# Side-chain replacements in a minibinder against a methyltransferase domain

The target is a methyltransferase domain-containing protein from the Parcubacteria group.

Target sequence: MYPKQIWEELRLEVGENNTIFDIAAGYGHAANFLHPSNAYYGIDINKHFVSYGCKKGGNLELKNIFDPAAYRPSDIFLAIDIVHHLSAEKSKELFNLVFQHAKKKVIIIDPAFVSIARKCGPLGAFLGWLFRVLDNDGFTTIDRWMSEREYRDLFQSRFGSVYGKDFEVTPQKIIGYHFVVFNRKAETLSET

Starting binder sequence: SRRELRISELLVNQFDAVFDKIERRLIEIEERIEEAERELRAGGDRGALERRIRRLQREARRLIALARFLMRLFRRELRRFRRLERAEAQ

Predicted structure:
Amino acid sequence: MYPKQIWEELRLEVGENNTIFDIAAGYGHAANFLHPSNAYYGIDINKHFVSYGCKKGGNLELKNIFDPAAYRPSDIFLAIDIVHHLSAEKSKELFNLVFQHAKKKVIIIDPAFVSIARKCGPLGAFLGWLFRVLDNDGFTTIDRWMSEREYRDLFQSRFGSVYGKDFEVTPQKIIGYHFVVFNRKAETLSET
Amino acid sequence: SRRELRISELLVNQFDAVFDKIERRLIEIEERIEEAERELRAGGDRGALERRIRRLQREARRLIALARFLMRLFRRELRRFRRLERAEAQ
Repeated sequence: MYPKQIWEELRLEVGENNTIFDIAAGYGHAANFLHPSNAYYGIDINKHFVSYGCKKGGNLELKNIFDPAAYRPSDIFLAIDIVHHLSAEKSKELFNLVFQHAKKKVIIIDPAFVSIARKCGPLGAFLGWLFRVLDNDGFTTIDRWMSEREYRDLFQSRFGSVYGKDFEVTPQKIIGYHFVVFNRKAETLSET
Repeated sequence: SRRELRISELLVNQFDAVFDKIERRLIEIEERIEEAERELRAGGDRGALERRIRRLQREARRLIALARFLMRLFRRELRRFRRLERAEAQ
């Protein structure tokens, strides 16, 4: 379970009365922290997570996040705990699909603490090692632990030129995590 | 100190992330055991399926034991974090 601060910030950023599309949703845990007025829908490729989540009443389907046919317009897209599994090329492919379908907002959350774990002493190094071992769930063979600068490069310098006209990027400061919010610009309200 | 508070906060957050991964792994194991049990009822290879279930059960027990150990360390670190937080609020 991610720290309470992550879920509190997610709830604030999602707000109320939105349609939610959760990419790589796992068993749909994020839905438990959202205001109930939101219409939650999630997809994941892991049949075991989807089966479990649906048994608990979650609105989930077994689908590939890289399949364009899996996507539908929604107010807010969530990408939680997935980007560190993807190559730079696959991340661009994912973002192209997500940003084409997001009507209001995209929220990306990913662990950052592995890059700073050794600064927290031996316990931190141990926990970072454990996280890497446990994160090998068979979904992907690529684990990338990006610095804050690398994350900014991914979203601002490489994708911002394509989507920067339509979206404003706001990283949130939560210790140990990348928490990045993309808000669609009100184009008609961009005057002074 | 403020540096000690920041390091303690990072450690608490790292524990939470590790617990999340353990929970996800346990859910996957539970589902795989159920799948193997369905195959047994459907007349699958009894020996192979029973061995698979036993392996999955052992892995689950190891993960539960790890979580219990980490919970003890987490409770100590959480108490330390709260102490440091109070000290910095004065």

All structures and effects on binding described here are computed estimates, untested by experiment.

## Round 1: p.Gln14Met, p.Asp16Leu

Is this pair of binder replacements affinity-enhancing, affinity-reducing or neutral?

Strongly affinity-reducing, by prediction. In the starting binder, Gln14 rests against target Phe113 and Leu127, and Asp16 shares a backbone hydrogen bond with target Met1. The variant cannot be placed reliably, so contacts do not explain the loss. The starting design remains the reference, the best so far, on which each round builds.

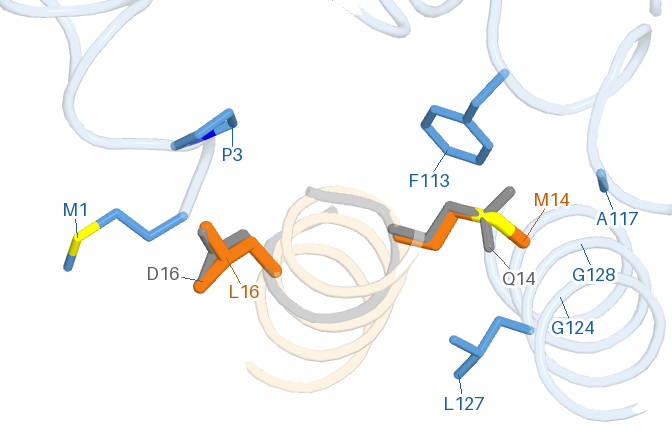
Replacements p.Gln14Met and p.Asp16Leu are overlaid on the earlier pose, with old side chains gray, new ones orange and target residues, including Met1, Phe113 and Leu127, blue. In every panel, a dashed line is a polar contact in that particular model; a bond that most other predictions lack is treated as absent in the text.

## Round 2: p.Leu11Ile, p.Ala17Tyr, p.Glu31Leu

Suppose these replacements enter the binder. What happens to binding?

Little change is predicted. Ile11 still meets target Cys120 and Leu123. Tyr17 gives up target Phe113 but reaches further, hydrogen-bonding to Asp81. Leu31 forfeits glutamate's hydrogen bond to target Ser51 and salt bridge to Lys55. Gains and losses may cancel, and the reference stands.

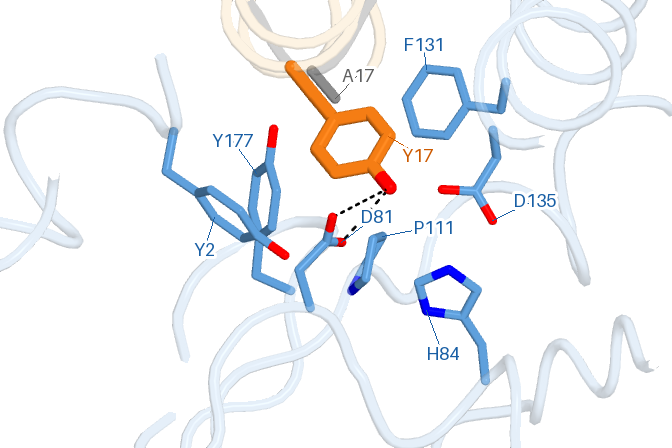
Replacement p.Ala17Tyr is shown with target Tyr2, Asp81, Pro111 and Phe131.

## Round 3: p.Leu10Ile, p.Asp16Leu, p.Arg52Glu

Is this set harmful or helpful to the complex?

Neither; it is modelled as roughly neutral and is not kept. Ile10 loses target Ile116 but retains Cys120 and Ile175. Leu16 preserves the backbone hydrogen bond and adds contact with target Pro3, while binder position 52 stays outside the interface. Leu16 alone therefore seems unlikely to explain round 1.

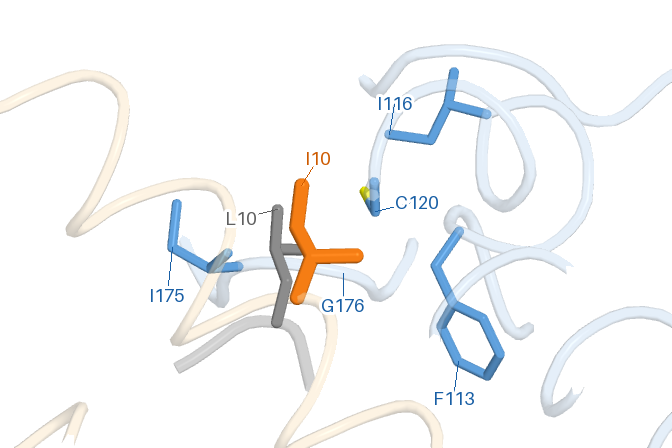
Replacement p.Leu10Ile appears with target Ile116, Cys120 and Ile175.

## Round 4: p.Lys21Glu, p.Leu66Val, p.Leu70Ile

Would these replacements help or hurt the interaction?

Hurt, according to the prediction. Binder Lys21 forms salt bridges with target Asp81 and Asp135; glutamate puts a negative charge beside both, making repulsion a plausible cause. However, the shorter Val66 also nearly loses target Leu130, while Ile70 adds target Phe126. The reference is unchanged.

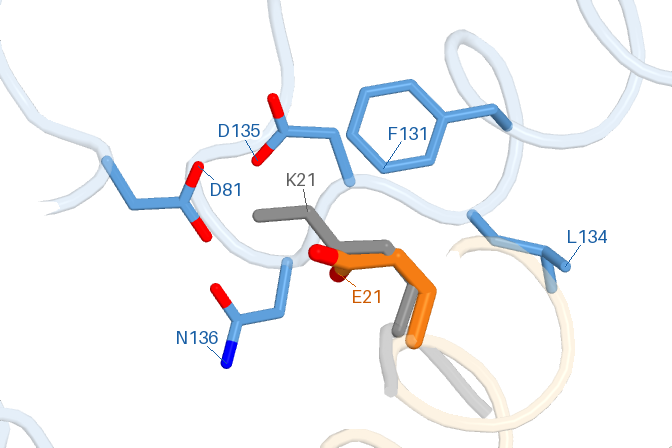
Replacement p.Lys21Glu is shown with target Asp81, Phe131 and Asp135.

## Round 5: p.Ile27Leu, p.Leu70Tyr

What does this pair do to affinity?

It lowers predicted affinity sharply and is set aside. Binder Leu27 keeps isoleucine's contacts with target Tyr27 and Tyr52, and Tyr70 extends from target Leu130 to Phe126 and Leu127. Binder Asn13 loses target Pro3, which hardly explains so large a drop. Touching more residues need not improve a design.

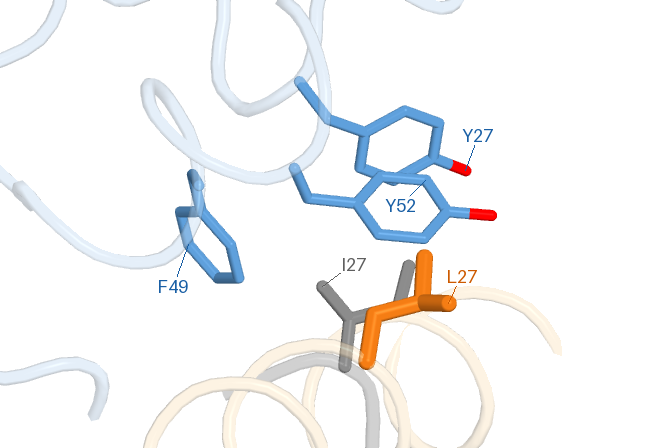
Replacement p.Ile27Leu appears with target Tyr27, Phe49 and Tyr52.

## Round 6: p.Gln14Met, p.Lys21Arg, p.Glu23Lys

Could these replacements boost binding?

Yes, predicted binding improves, and all three enter the reference. Met14 keeps target Phe113 and Leu127 and adds Ala117, Cys120 and Gly124, a largely nonpolar patch suited to methionine. Arg21 retains both salt bridges. Lys23 only grazes target Tyr27, and binder Val18 loses target Leu127. Since Met14 also features in round 1, any benefit from it seems to depend on context.

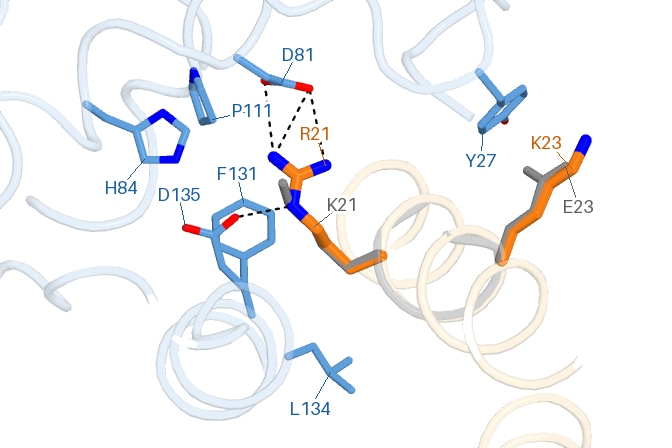
Replacements p.Lys21Arg and p.Glu23Lys are shown with target Tyr27, Asp81 and Asp135.

## Round 7: p.Glu9Asp, p.Arg32Lys

Does this pair count as affinity-enhancing, affinity-reducing or neutral?

Affinity-reducing, as computed, so the reference stays. Its Glu9 hydrogen-bonds to target Gln5 and leans on Ile175, whereas the shorter Asp9 scarcely reaches either. Lys32 keeps arginine's contact with target His48, which makes position 9 the likelier cause.

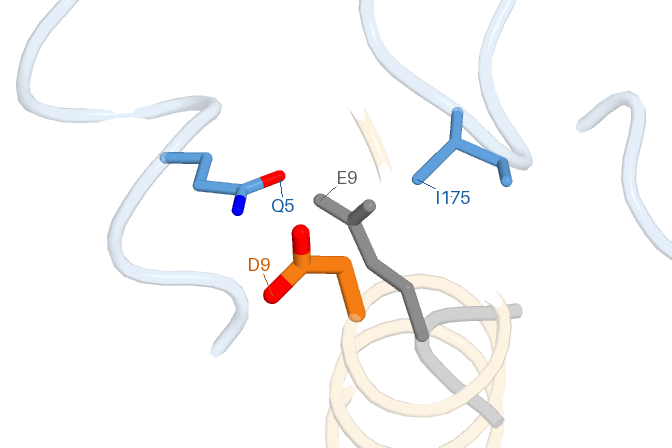
Replacement p.Glu9Asp appears with target Gln5 and Ile175.

## Round 8: p.Glu28Ser, p.Arg32Thr

Suppose both binder side chains are shortened this way. How does binding respond?

Predicted binding hardly moves. Both positions largely withdraw from target His48, while binder Glu35 gains a hydrogen bond to it. Either the old contacts matter little or the new one compensates. Neither replacement is carried forward.

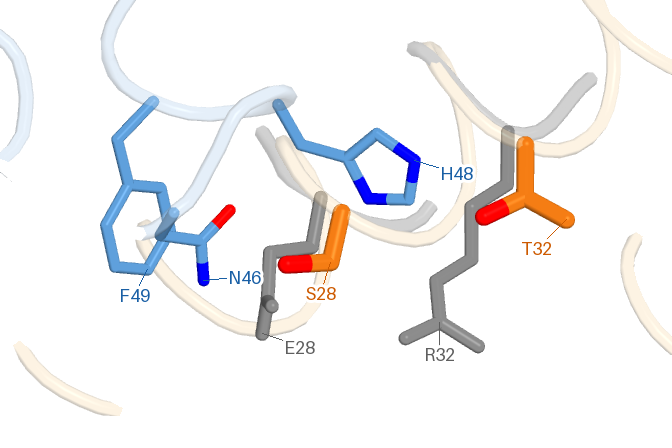
Replacements p.Glu28Ser and p.Arg32Thr are shown with target Asn46, His48 and Phe49.

## Round 9: p.Leu11Asp, p.Arg21Lys, p.Leu70Asn

Are these replacements helpful or harmful to the complex?

Very harmful in the prediction, and none is kept. Asp11 loses target Leu123 and most contact with Cys120, and Asn70 leaves target Leu130. Lys21 still pairs with both target aspartates, so the likelier problem is putting polar groups against hydrophobic surface.

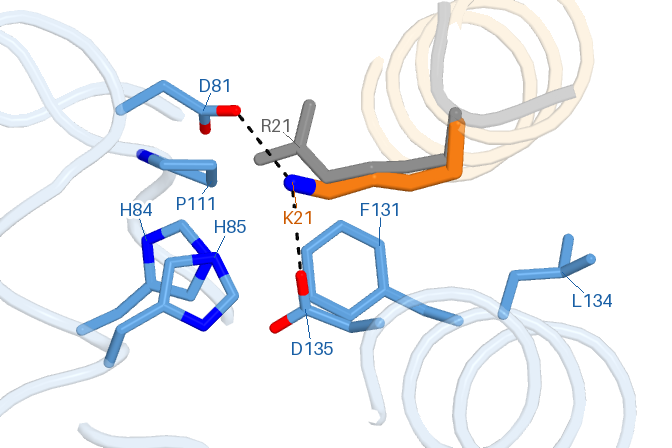
Replacement p.Arg21Lys appears with target Asp81, Phe131 and Asp135.

## Round 10: p.Glu9Ala, p.Arg21Gln, p.Arg32His

Would this combination help or hurt the interaction?

It is predicted to hurt greatly, leaving the reference in place. The original residues touch target Gln5, Ile175, His48 and the two aspartates, among others, but no dependable arrangement emerges for the variant. Neutral Gln21 cannot form arginine's salt bridges, a possible cause that this round does not isolate.

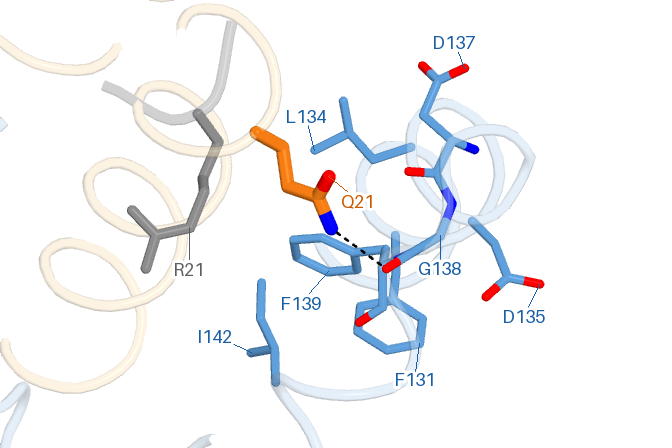
Replacement p.Arg21Gln is shown with target Phe131, Leu134 and Asp135.

## Round 11: p.Leu11Phe, p.Asp16Glu, p.Val18Ala

What do these replacements do to affinity?

They lower computed affinity steeply and are discarded. In the reference, Leu11 lies against target Cys120 and Leu123, Val18 meets target Leu130 and Phe131, and Asp16 makes little contact. Phenylalanine might crowd its site and alanine leave a gap, but the variant's placement is too uncertain to tell.

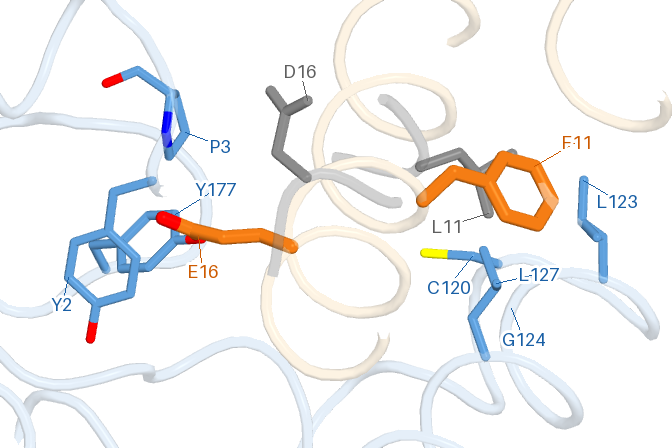
Replacements p.Leu11Phe and p.Asp16Glu are overlaid on the earlier pose, with target Pro3, Cys120 and Leu123.

## Round 12: p.Phe15His, p.Ile27Tyr, p.Leu70Ile

Could this set strengthen binding?

No, predicted binding falls far below that of the reference, which stays. Binder Phe15 covers target Leu123 and Leu127; the more polar histidine only brushes Leu127. The binder's new Tyr27 keeps target Tyr27 and Tyr52 but loses Phe49, while Ile70 retains target Leu130. Lost hydrophobic packing may outweigh a new salt bridge from binder Arg24 to target Asp81.

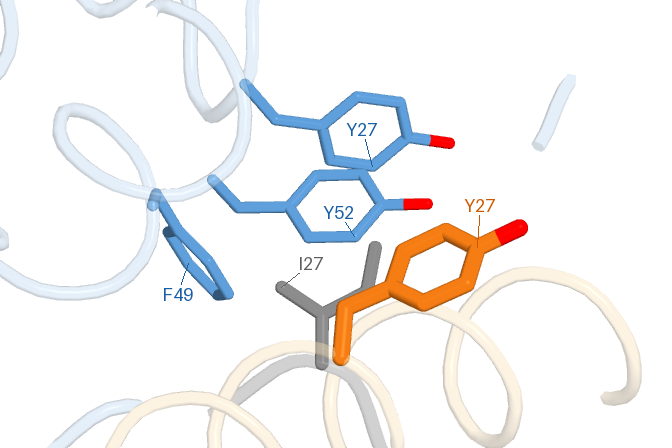
Binder replacement p.Ile27Tyr appears with target Tyr27, Phe49 and Tyr52.

## Round 13: p.Glu9Val, p.Glu28Val

Which describes this pair: affinity-enhancing, affinity-reducing or neutral?

Affinity-enhancing, by prediction, and both valines join the reference. Val9 gives up the hydrogen bond to target Gln5 but keeps Ile175. Val28 adds target Phe49 to the existing His48 contact. Compact nonpolar side chains may suit these surfaces, which binder Asp9 and Ser28 hardly reach, though neither valine is tested alone.

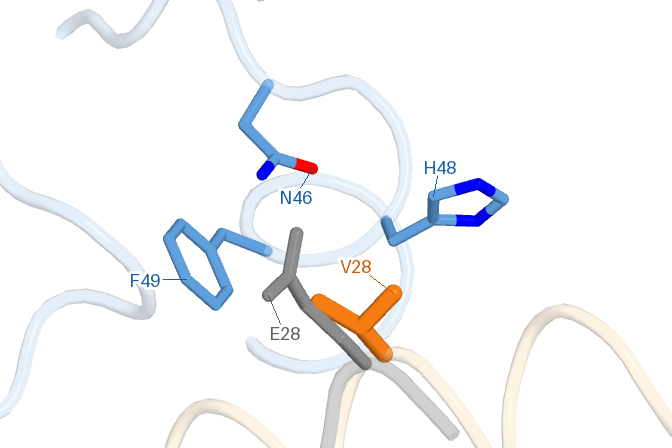
Replacement p.Glu28Val is shown with target Asn46, His48 and Phe49.

## Round 14: p.Val28Tyr, p.Glu30Met, p.Leu70Met

Suppose the binder takes these replacements. What becomes of binding?

It is expected to weaken greatly, so the reference holds. There, Val28 meets target His48 and Phe49, Glu30 skims target Tyr52, and Leu70 rests on target Phe126 and Leu130. Tyrosine may be too bulky at position 28, but without a trustworthy model of the complex the cause stays open.

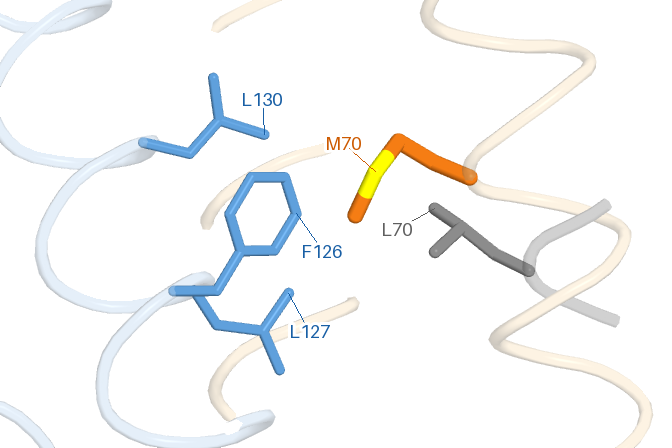
Replacement p.Leu70Met appears with target Phe126, Leu127 and Leu130.

## Round 15: p.Phe15Val, p.Ala17Gly, p.Arg24Asn

Is this trio harmful or helpful to the complex?

Harmful, as modelled, and it is not adopted. Val15 loses target Leu123, Gly17 nearly loses target Phe113 and Phe131, and Asn24 still meets target Phe49. Binder Leu70 also parts from target Phe126 and Leu130. Thinner packing is a plausible cause, and glycine may additionally destabilize the helix.

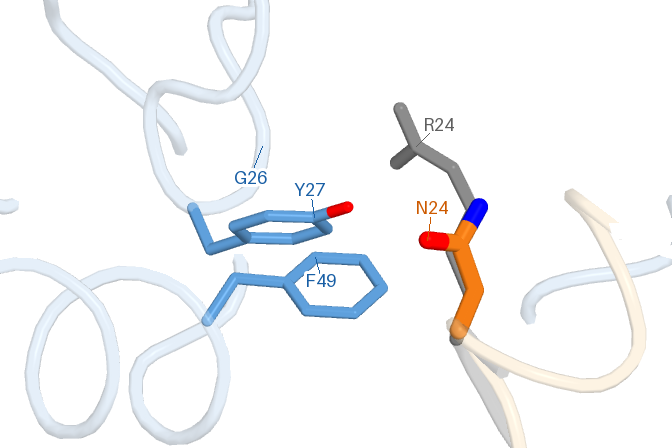
Replacement p.Arg24Asn is shown with target Gly26, Tyr27 and Phe49.

## The resulting design

The best design comes from round 13 and is predicted to bind far better than the start. It carries p.Glu9Val, p.Gln14Met, p.Lys21Arg, p.Glu23Lys and p.Glu28Val.

Final binder sequence: SRRELRISVLLVNMFDAVFDRIKRRLIVIEERIEEAERELRAGGDRGALERRIRRLQREARRLIALARFLMRLFRRELRRFRRLERAEAQ

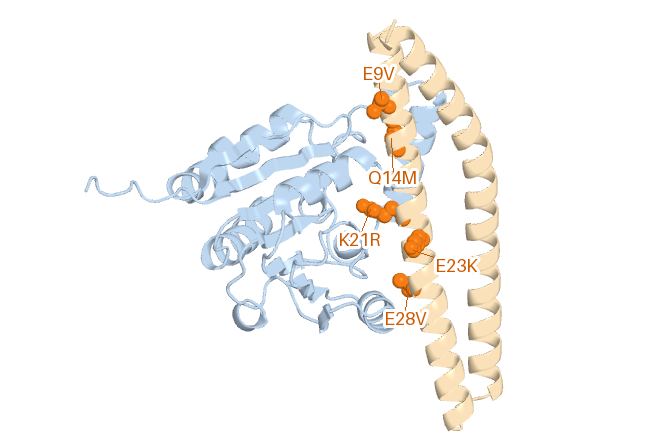
The final complex is shown with the target pale blue, the binder pale orange and side chains that differ from the start as orange spheres.

## What this target wants from a binder

The predictions favor a long first helix with a hydrophobic face. Binder Leu10, Leu11, Met14, Phe15 and Val18 cover the target surface from Phe113 to Phe131, supported by binder Leu66 and Leu70 from the second helix. They also favor a positive side chain at binder position 21, arginine in the best design, beside target Asp81 and Asp135. On the flanks, compact nonpolar residues appear suitable: Val9 against target Ile175, and Ile27 and Val28 around target Phe49.

The predictions argue against removing or reversing the charge at binder position 21, putting aspartate at 9 or 11, shrinking 15, 17 or 18, and adding aromatic bulk at 11, 27 or 28. Every round that replaces binder Leu70 also fares worse. Because replacements always come in groups, each of these preferences remains an inference.